# Side-chain swaps in a minibinder against RNA polymerase subunit omega

The target was the omega subunit of bacterial DNA-directed RNA polymerase.

Target sequence: MARITVDDCLDRIQNRFDLTLAAAYRARQVASGASAFVEPGRHKPTVIALREIAAGHVGKEVLNRGKA

Starting minibinder: MSVKKILKLLEKKINKIIELFEEEAEEADKIDDPDDIEDMRDEAEESDEVFRELFRKNLAEARAQGASEEELLKVLENIDKFEAAAVELLKKLQ

This is the structural model for those sequences.
């Protein structure tokens, strides 16, 4: 699979602040045992989070926990 | 949300990314398989480039939005700390 770039992630979450907040929050969720939306393999939580965002599985809604 | 509140959240989240890189560095000490080490190095380089670029864009955007010098210094110190953690991880992965 091709290497993820910051631009791949910005295509999905265009606000630079929101992207940082979402990536950090999601990476910690994954590190704490949350199921990944991509094949986790031996991948580290930071890479899993970035790949989930670039693939469109995770967006800025992760920051709105509990909101419908 | 105000720039001040956003930057405080940003500082916290950069710190959490730093912690994750530090945890990866601890995990790197436990890996014996050369193929696994190579995979870890590739991923560390990938994530380092993405976060480094992202944090630099965050700093530039905060400056453009009129963040105070004190606020910008704190973000810059966090970015420097992140880059140090990434260097340590990459050194362990050769």
């Amino acid at each position: 699979m091709a290497r993820i770039t910051v631009d791949d992630c910005l295509d999905r979450i265009q606000n630079r602040f929101d992207l940082t907040l979402a990536a950090a929050y999601r990476a910690r969720q994954v590190a704490s045992g949350a199921s990944a939306f991509v094949e986790p393999g031996r991948h580290k939580p930071t890479v899993i989070a970035l790949r989930e965002i670039a693939a469109g599985h995770v967006g800025k809604e992760v920051l709105n926990r509990g909101k419908a | 949300m105000s720039v001040k509140k956003i930057l405080k959240l940003l500082e916290k989240k950069i710190n959490k990314i730093i912690e994750l890189f530090e945890e990866e560095a601890e995990e790197a000490d436990k890996i014996d398989d050369p193929d696994d080490i190579e995979d870890m190095r590739d991923e560390a380089e990938e994530s380092d480039e993405v976060f480094r670029e992202l944090f630099r864009k965050n700093l530039a955007e905060a400056r453009a939005q009129g963040a105070s010098e004190e606020e910008l210094l704190k973000v810059l110190e966090n970015i420097d700390k992140f880059e140090a953690a990434a260097v340590e991880l990459l050194k362990k992965l050769q």

Every structure and binding outcome here is a computed prediction, with no measurement behind it.

1. The first mutant carried E46L, in the binder's second helix. Glu46 had touched the target's Arg3, hydrogen-bonded to the Ile4 backbone and formed a salt bridge with Arg51. The swap was a predicted setback against the parent (the best design so far, here the starting one). Leucine touched Arg3 and Val47 but made no polar bonds, and the binder's Glu45 lost its bridge to Arg3. A site flanked by arginines probably prefers a negative charge.

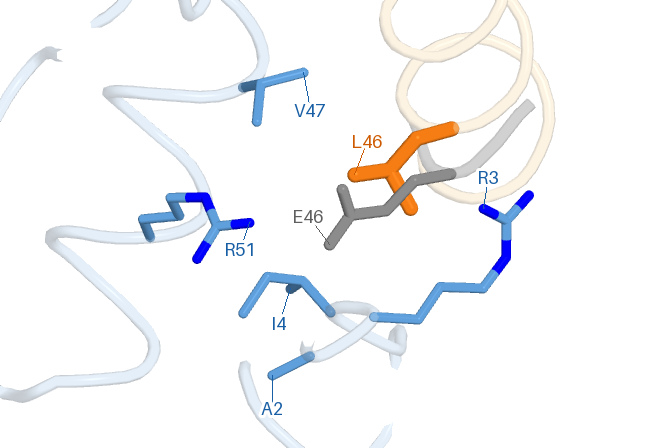
E46L near target Arg3, Ile4, Val47 and Arg51, with the old side chain gray, the new one orange and target residues blue. Only one of the repeated predictions is pictured each time, with dashes for its possible hydrogen bonds; some don't hold up in repeat predictions, and the text doesn't count them.

2. L9W changed a first-helix leucine that had only grazed the target's Leu21. Modelled engagement fell. Tryptophan did settle against Leu21, but the binder's Leu10 and Phe55 lost target Thr20, and its Lys13 moved from Ala24 to Thr20. The large ring may have disturbed its neighbours' fit.

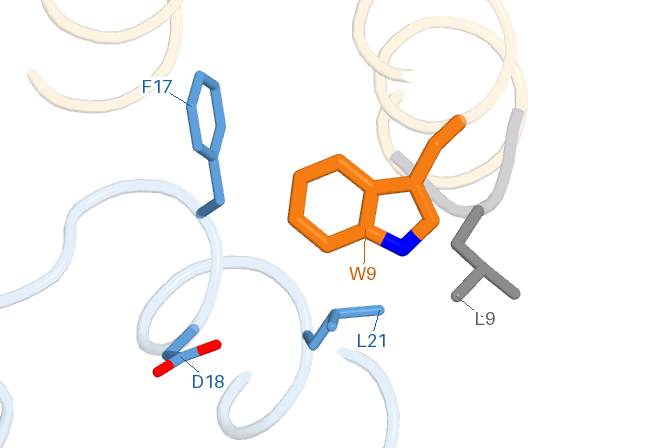
L9W beside target Phe17, Asp18 and Leu21.

3. E23S removed a first-helix glutamate that had formed a salt bridge with the target's Arg28. The predicted association weakened. Serine made no lasting contact, and the binder's Lys16 now sat close to Arg28. Losing an acid between these positive charges probably left their repulsion less well offset.

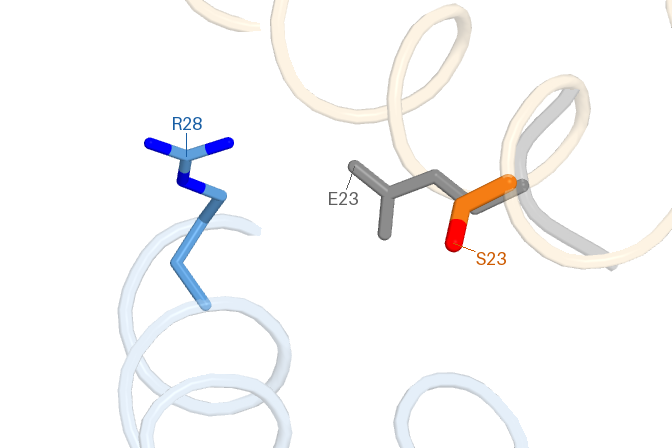
E23S with target Arg28.

4. E43Y replaced a second-helix glutamate that had rested against the target's His43 and Val47, hydrogen-bonding to His43 and the Lys44 backbone. The prediction was a large loss of affinity. The mutant could not be placed reliably on the target, so its contacts are unknown. A bulky, neutral ring may suit this polar loop site poorly.

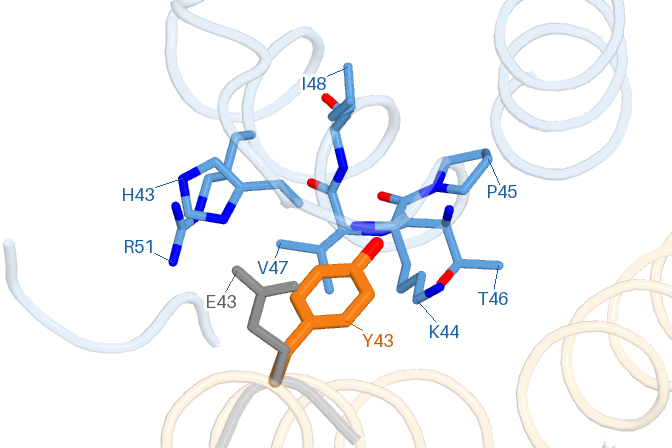
E43Y laid onto the parent's pose, among target His43, Lys44, Thr46, Val47 and Arg51.

5. L20T altered a first-helix leucine that had lain against the target's Ala27, Arg28 and Thr46. The swap set predicted binding back. Threonine kept Thr46 and hydrogen-bonded to Arg28, but lost Ala27, while the binder's Glu19 lost its bridge to Arg28. New contacts elsewhere apparently could not make up for the smaller nonpolar surface.

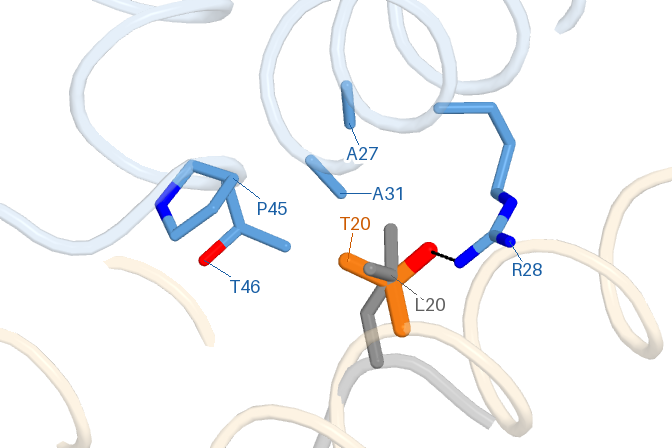
L20T facing target Ala27, Arg28, Ala31, Pro45 and Thr46.

6. L20Q put glutamine in place of the same leucine, between target Ala27, Arg28 and Thr46. Computed engagement was lower than the parent's. Glutamine touched only Thr46, and the binder's Glu23 lost its bridge to Arg28. With both a short and a longer polar residue faring poorly, the site seemed to favor hydrophobic packing.

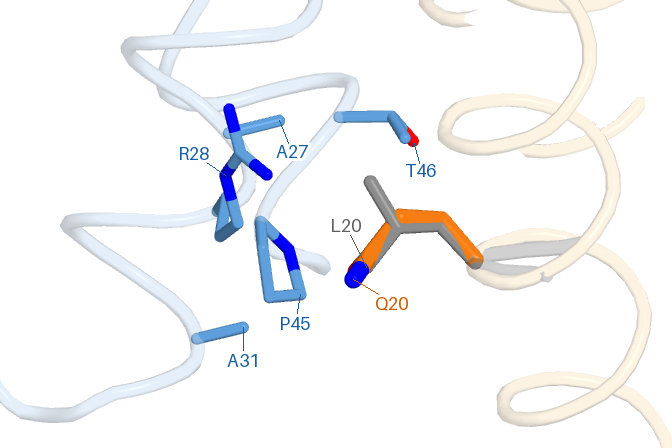
L20Q among target Ala27, Arg28, Ala31, Pro45 and Thr46.

7. F21M swapped a first-helix phenylalanine that had just brushed the target's Thr46. The modelled association deteriorated. Methionine had no persistent target contact, although the binder's Met1 and Glu24 gained some. The contacts do not explain the loss; perhaps the ring helped support the binder's own fold.

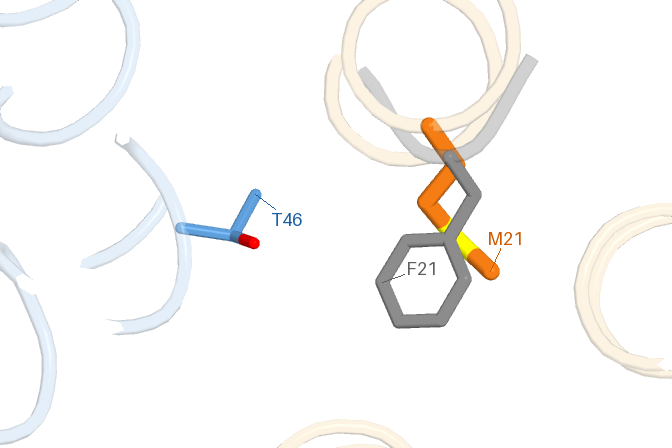
F21M near target Thr46.

8. F55V shortened a second-helix residue whose ring had rested on the target's Thr20. Predicted affinity dropped sharply, and no trustworthy bound arrangement emerged. Valine is smaller and less suited to helices, so it may have left a hollow at the interface or loosened the binder itself.

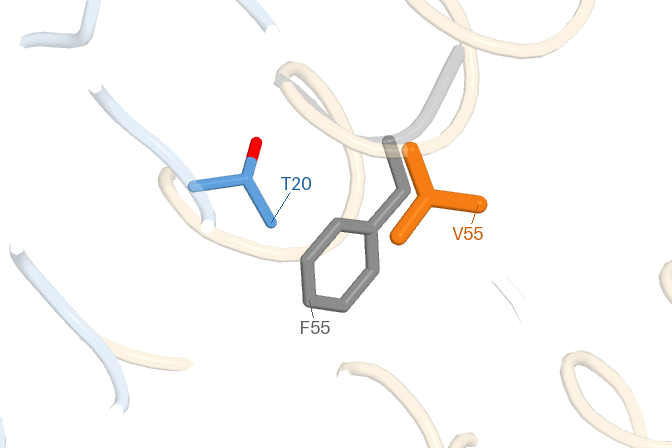
F55V opposite target Thr20.

9. L20F returned to the binder leucine that had touched target Ala27, Arg28 and Thr46. It was a predicted improvement, and this mutant became the parent. Phenylalanine kept those partners and also reached Ala31 and Pro45, while the binder's Glu27 gained a salt bridge to Lys44. The ring probably filled a nonpolar hollow that leucine had only partly occupied and that the polar residues had suited less well.

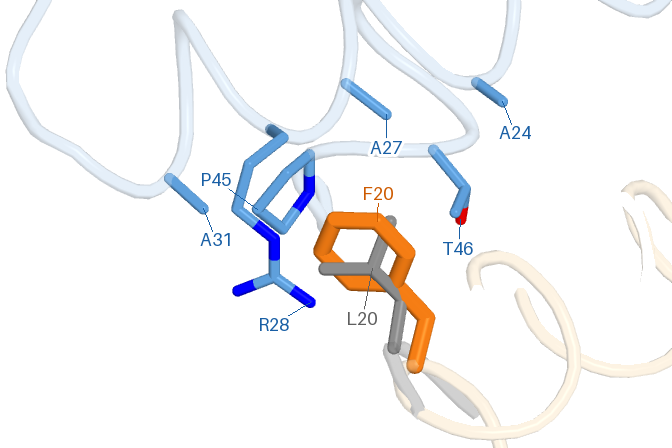
L20F with target Ala24, Ala27, Arg28, Ala31, Pro45 and Thr46.

10. I6F changed an isoleucine, early in the first helix, that had leaned on the target's Phe17. Modelled engagement declined. The new ring still touched Phe17, as the binder's Met1 and Leu9 now did, but its Leu10 lost Phe17 and Thr20, and Leu9 left Leu21. The extra bulk seemed to trade away a better packing arrangement.

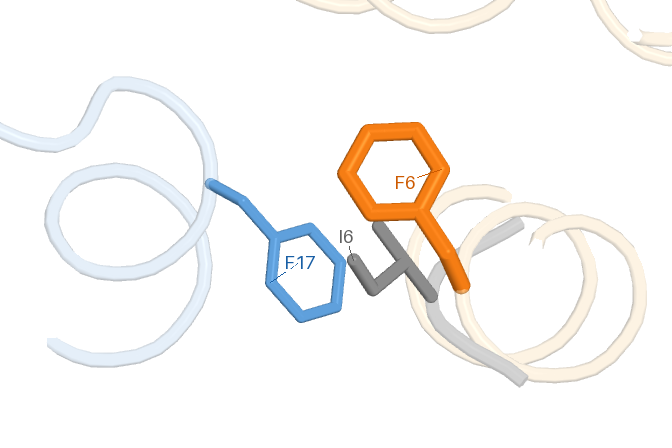
I6F beside target Phe17.

11. E24K reversed the charge of a first-helix glutamate that had lain against the target's Lys44. The predicted association was far weaker, with no dependable placement of the binder. Repulsion between the new lysine and Lys44 is a likely cause.

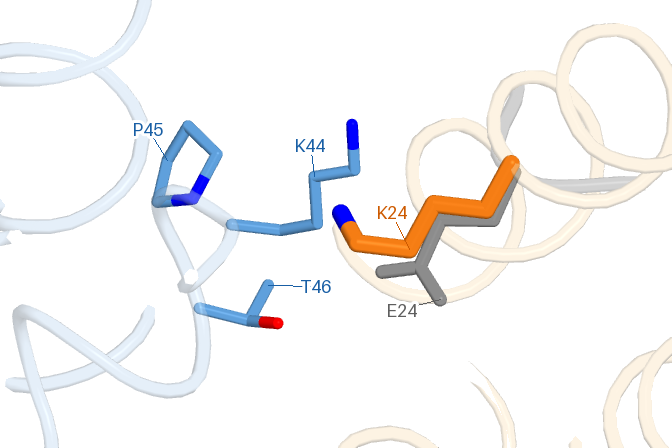
E24K near target Lys44, Pro45 and Thr46.

12. D42W replaced a second-helix aspartate that had made only glancing contact with the target's Arg3. Predicted affinity was about unchanged, so the parent stayed. Tryptophan lay against Arg3 and the binder's Glu43 gained a bridge to Arg51, but its Glu19, Phe20 and Glu23 lost their contacts with Arg28. The gains and losses may have cancelled.

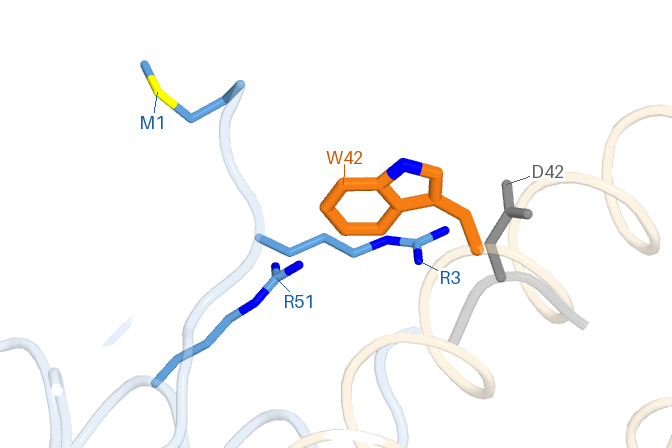
D42W with target Met1, Arg3 and Arg51.

13. E46D shortened the binder glutamate that had touched target Arg3 and bonded to the Ile4 backbone and Arg51. The swap was roughly neutral for predicted binding and was not kept. Aspartate gave up those bonds and took over from the binder's Glu45 in bridging to Arg3. Set beside leucine's result, this suggested that the charge mattered more than its exact partner.

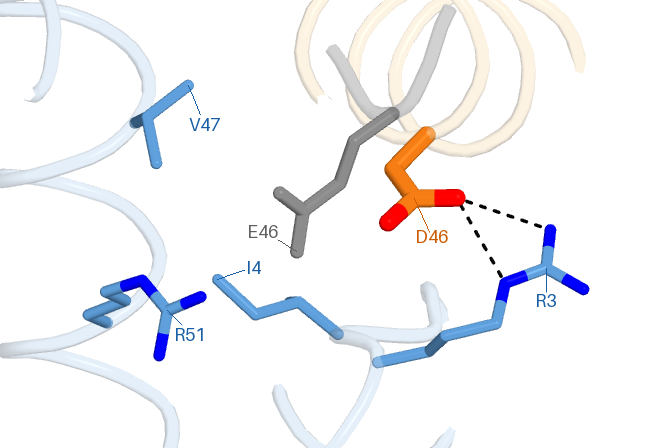
E46D among target Arg3, Ile4, Val47 and Arg51.

14. K16I replaced a first-helix lysine that had been in slight contact with the target's Arg28. Computed engagement rose, making this mutant the parent. Isoleucine nestled against Ala24 and Arg28, probably adding nonpolar contact while removing a like charge. The binder's Glu23 lost its bridge to Arg28, so that bridge was apparently dispensable in this setting.

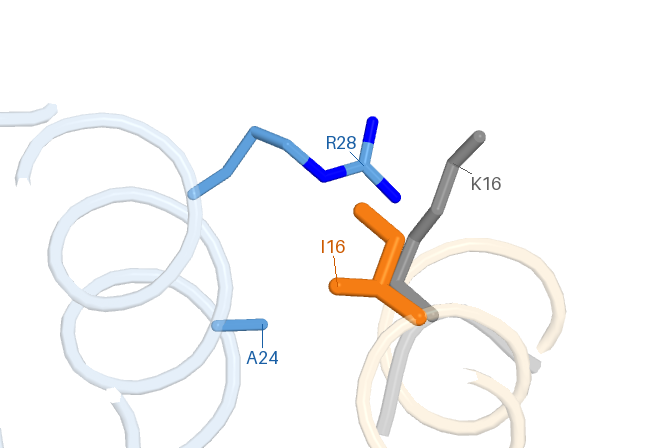
K16I facing target Ala24 and Arg28.

15. E43D trimmed the binder glutamate that had touched target His43 and Val47 and hydrogen-bonded to His43 and the Lys44 backbone. The modelled association improved, and the swap was carried forward. Aspartate made the same contacts, so they do not explain the gain. A shorter acid may hold those bonds with less loss of flexibility, at a site that had not accommodated tyrosine.

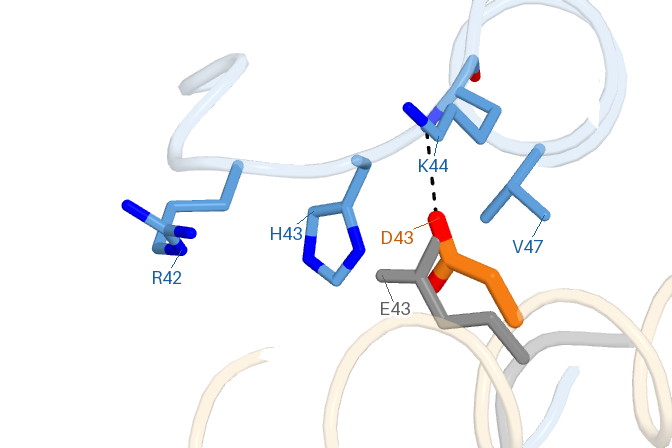
E43D with target Arg42, His43, Lys44 and Val47.

16. Q65M changed a second-helix glutamine at the fringe of the target's Phe17. The prediction was little change in affinity, and the parent stood. Methionine reached Phe17 while the binder's Ala62 lost it, apparently an even exchange.

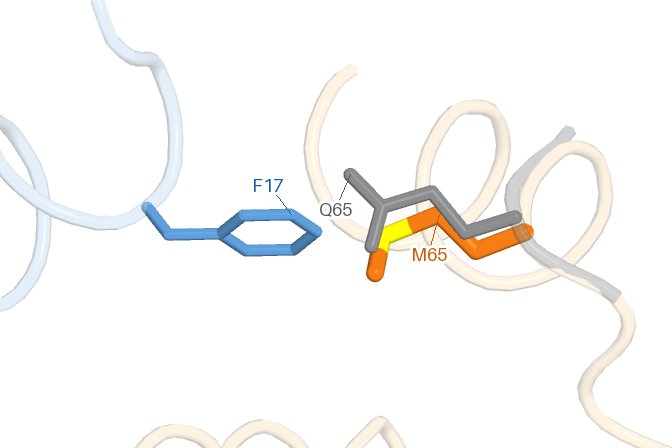
Q65M near target Phe17.

17. I16Y replaced the binder's recently added isoleucine, which had rested against target Ala24 and Arg28. Predicted binding was much the same, and isoleucine was retained. Tyrosine touched the same residues, suggesting that an uncharged side chain able to cover this patch mattered more than its shape.

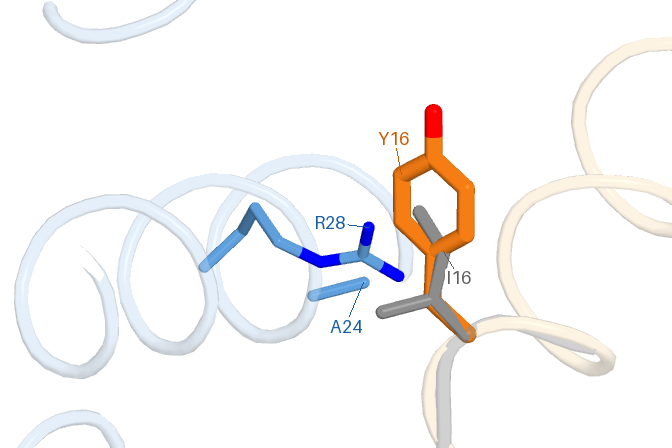
I16Y opposite target Ala24 and Arg28.

18. A60S added a hydroxyl to a second-helix alanine that had skimmed the target's Arg16. Modelled engagement was comparable to the parent's, and the swap was left behind. Serine stayed just as peripheral, and a new backbone hydrogen bond between the binder's Lys57 and Arg16 brought no evident benefit.

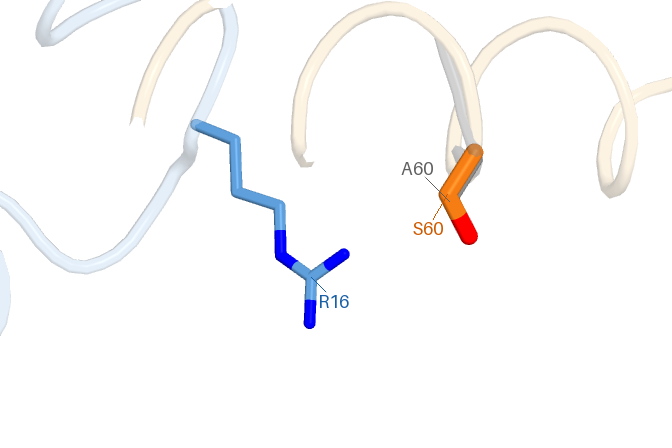
A60S beside target Arg16.

19. K13L swapped a first-helix lysine that had lain across the target's Leu21 and Ala24. The predicted association worsened, so the parent remained. Leucine touched Thr20 and Leu21 but not Ala24; the binder's Ile17 also lost Ala24, and its Leu10 lost Phe17 and Thr20. Lysine's long carbon chain probably fitted here without unsettling its neighbours as branched leucine did.

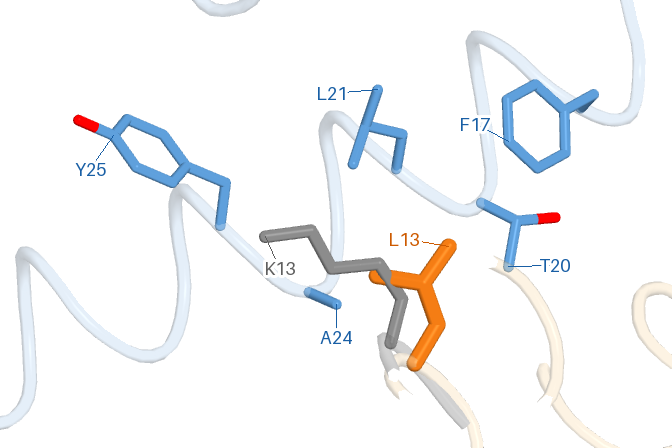
K13L among target Phe17, Thr20, Leu21, Ala24 and Tyr25.

The best design overall was the mutant from trial 15, carrying K16I+L20F+E43D. It had a confidently modelled interface and was predicted to bind far better than the starting design.

Final minibinder: MSVKKILKLLEKKINIIIEFFEEEAEEADKIDDPDDIEDMRDDAEESDEVFRELFRKNLAEARAQGASEEELLKVLENIDKFEAAAVELLKKLQ

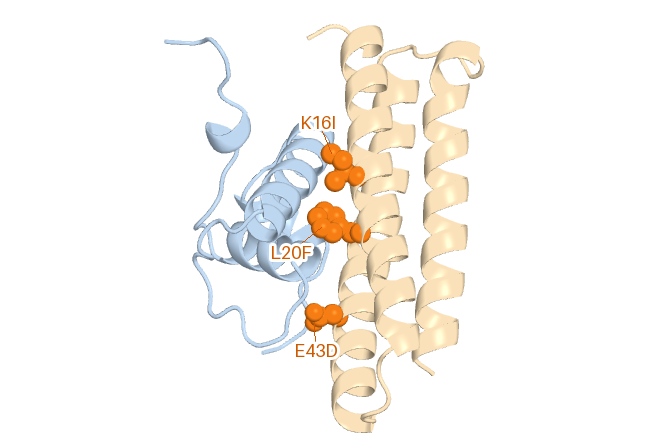
The final complex, with the target pale blue, the binder pale orange and side chains that differ from the start as orange spheres.

For this target, the predictions favored a hydrophobic centre bordered by acids. Binder position 20 did best with an aromatic ring spanning target Ala27, Arg28, Ala31, Pro45 and Thr46. Position 16 preferred isoleucine or tyrosine to lysine over target Ala24 and Arg28, and Phe55 was favored against target Thr20. The binder's Leu10, Ile17, Val50, Phe51 and Leu54 completed the nonpolar face, though they were never varied.

Around that centre, the models favored a short acid at binder position 43 for the target's His43 and Lys44 backbone, either acid at 46 near target Arg3 and Arg51, and glutamate at 24 beside target Lys44. Glutamate at 23 also beat serine, at least while the binder still had Lys16. Peripheral positions 42, 60 and 65 tolerated the swaps tried without a predicted gain.

The predictions argued against positive charge facing the target's Arg28 or Lys44, polar residues at binder position 20, a bulky ring at 43, and giving up the phenylalanines at 21 or 55. They also disfavored larger rings at 6 and 9 and leucine at 13, where new contacts came at the expense of existing packing along the target's helix from Phe17 to Ala24.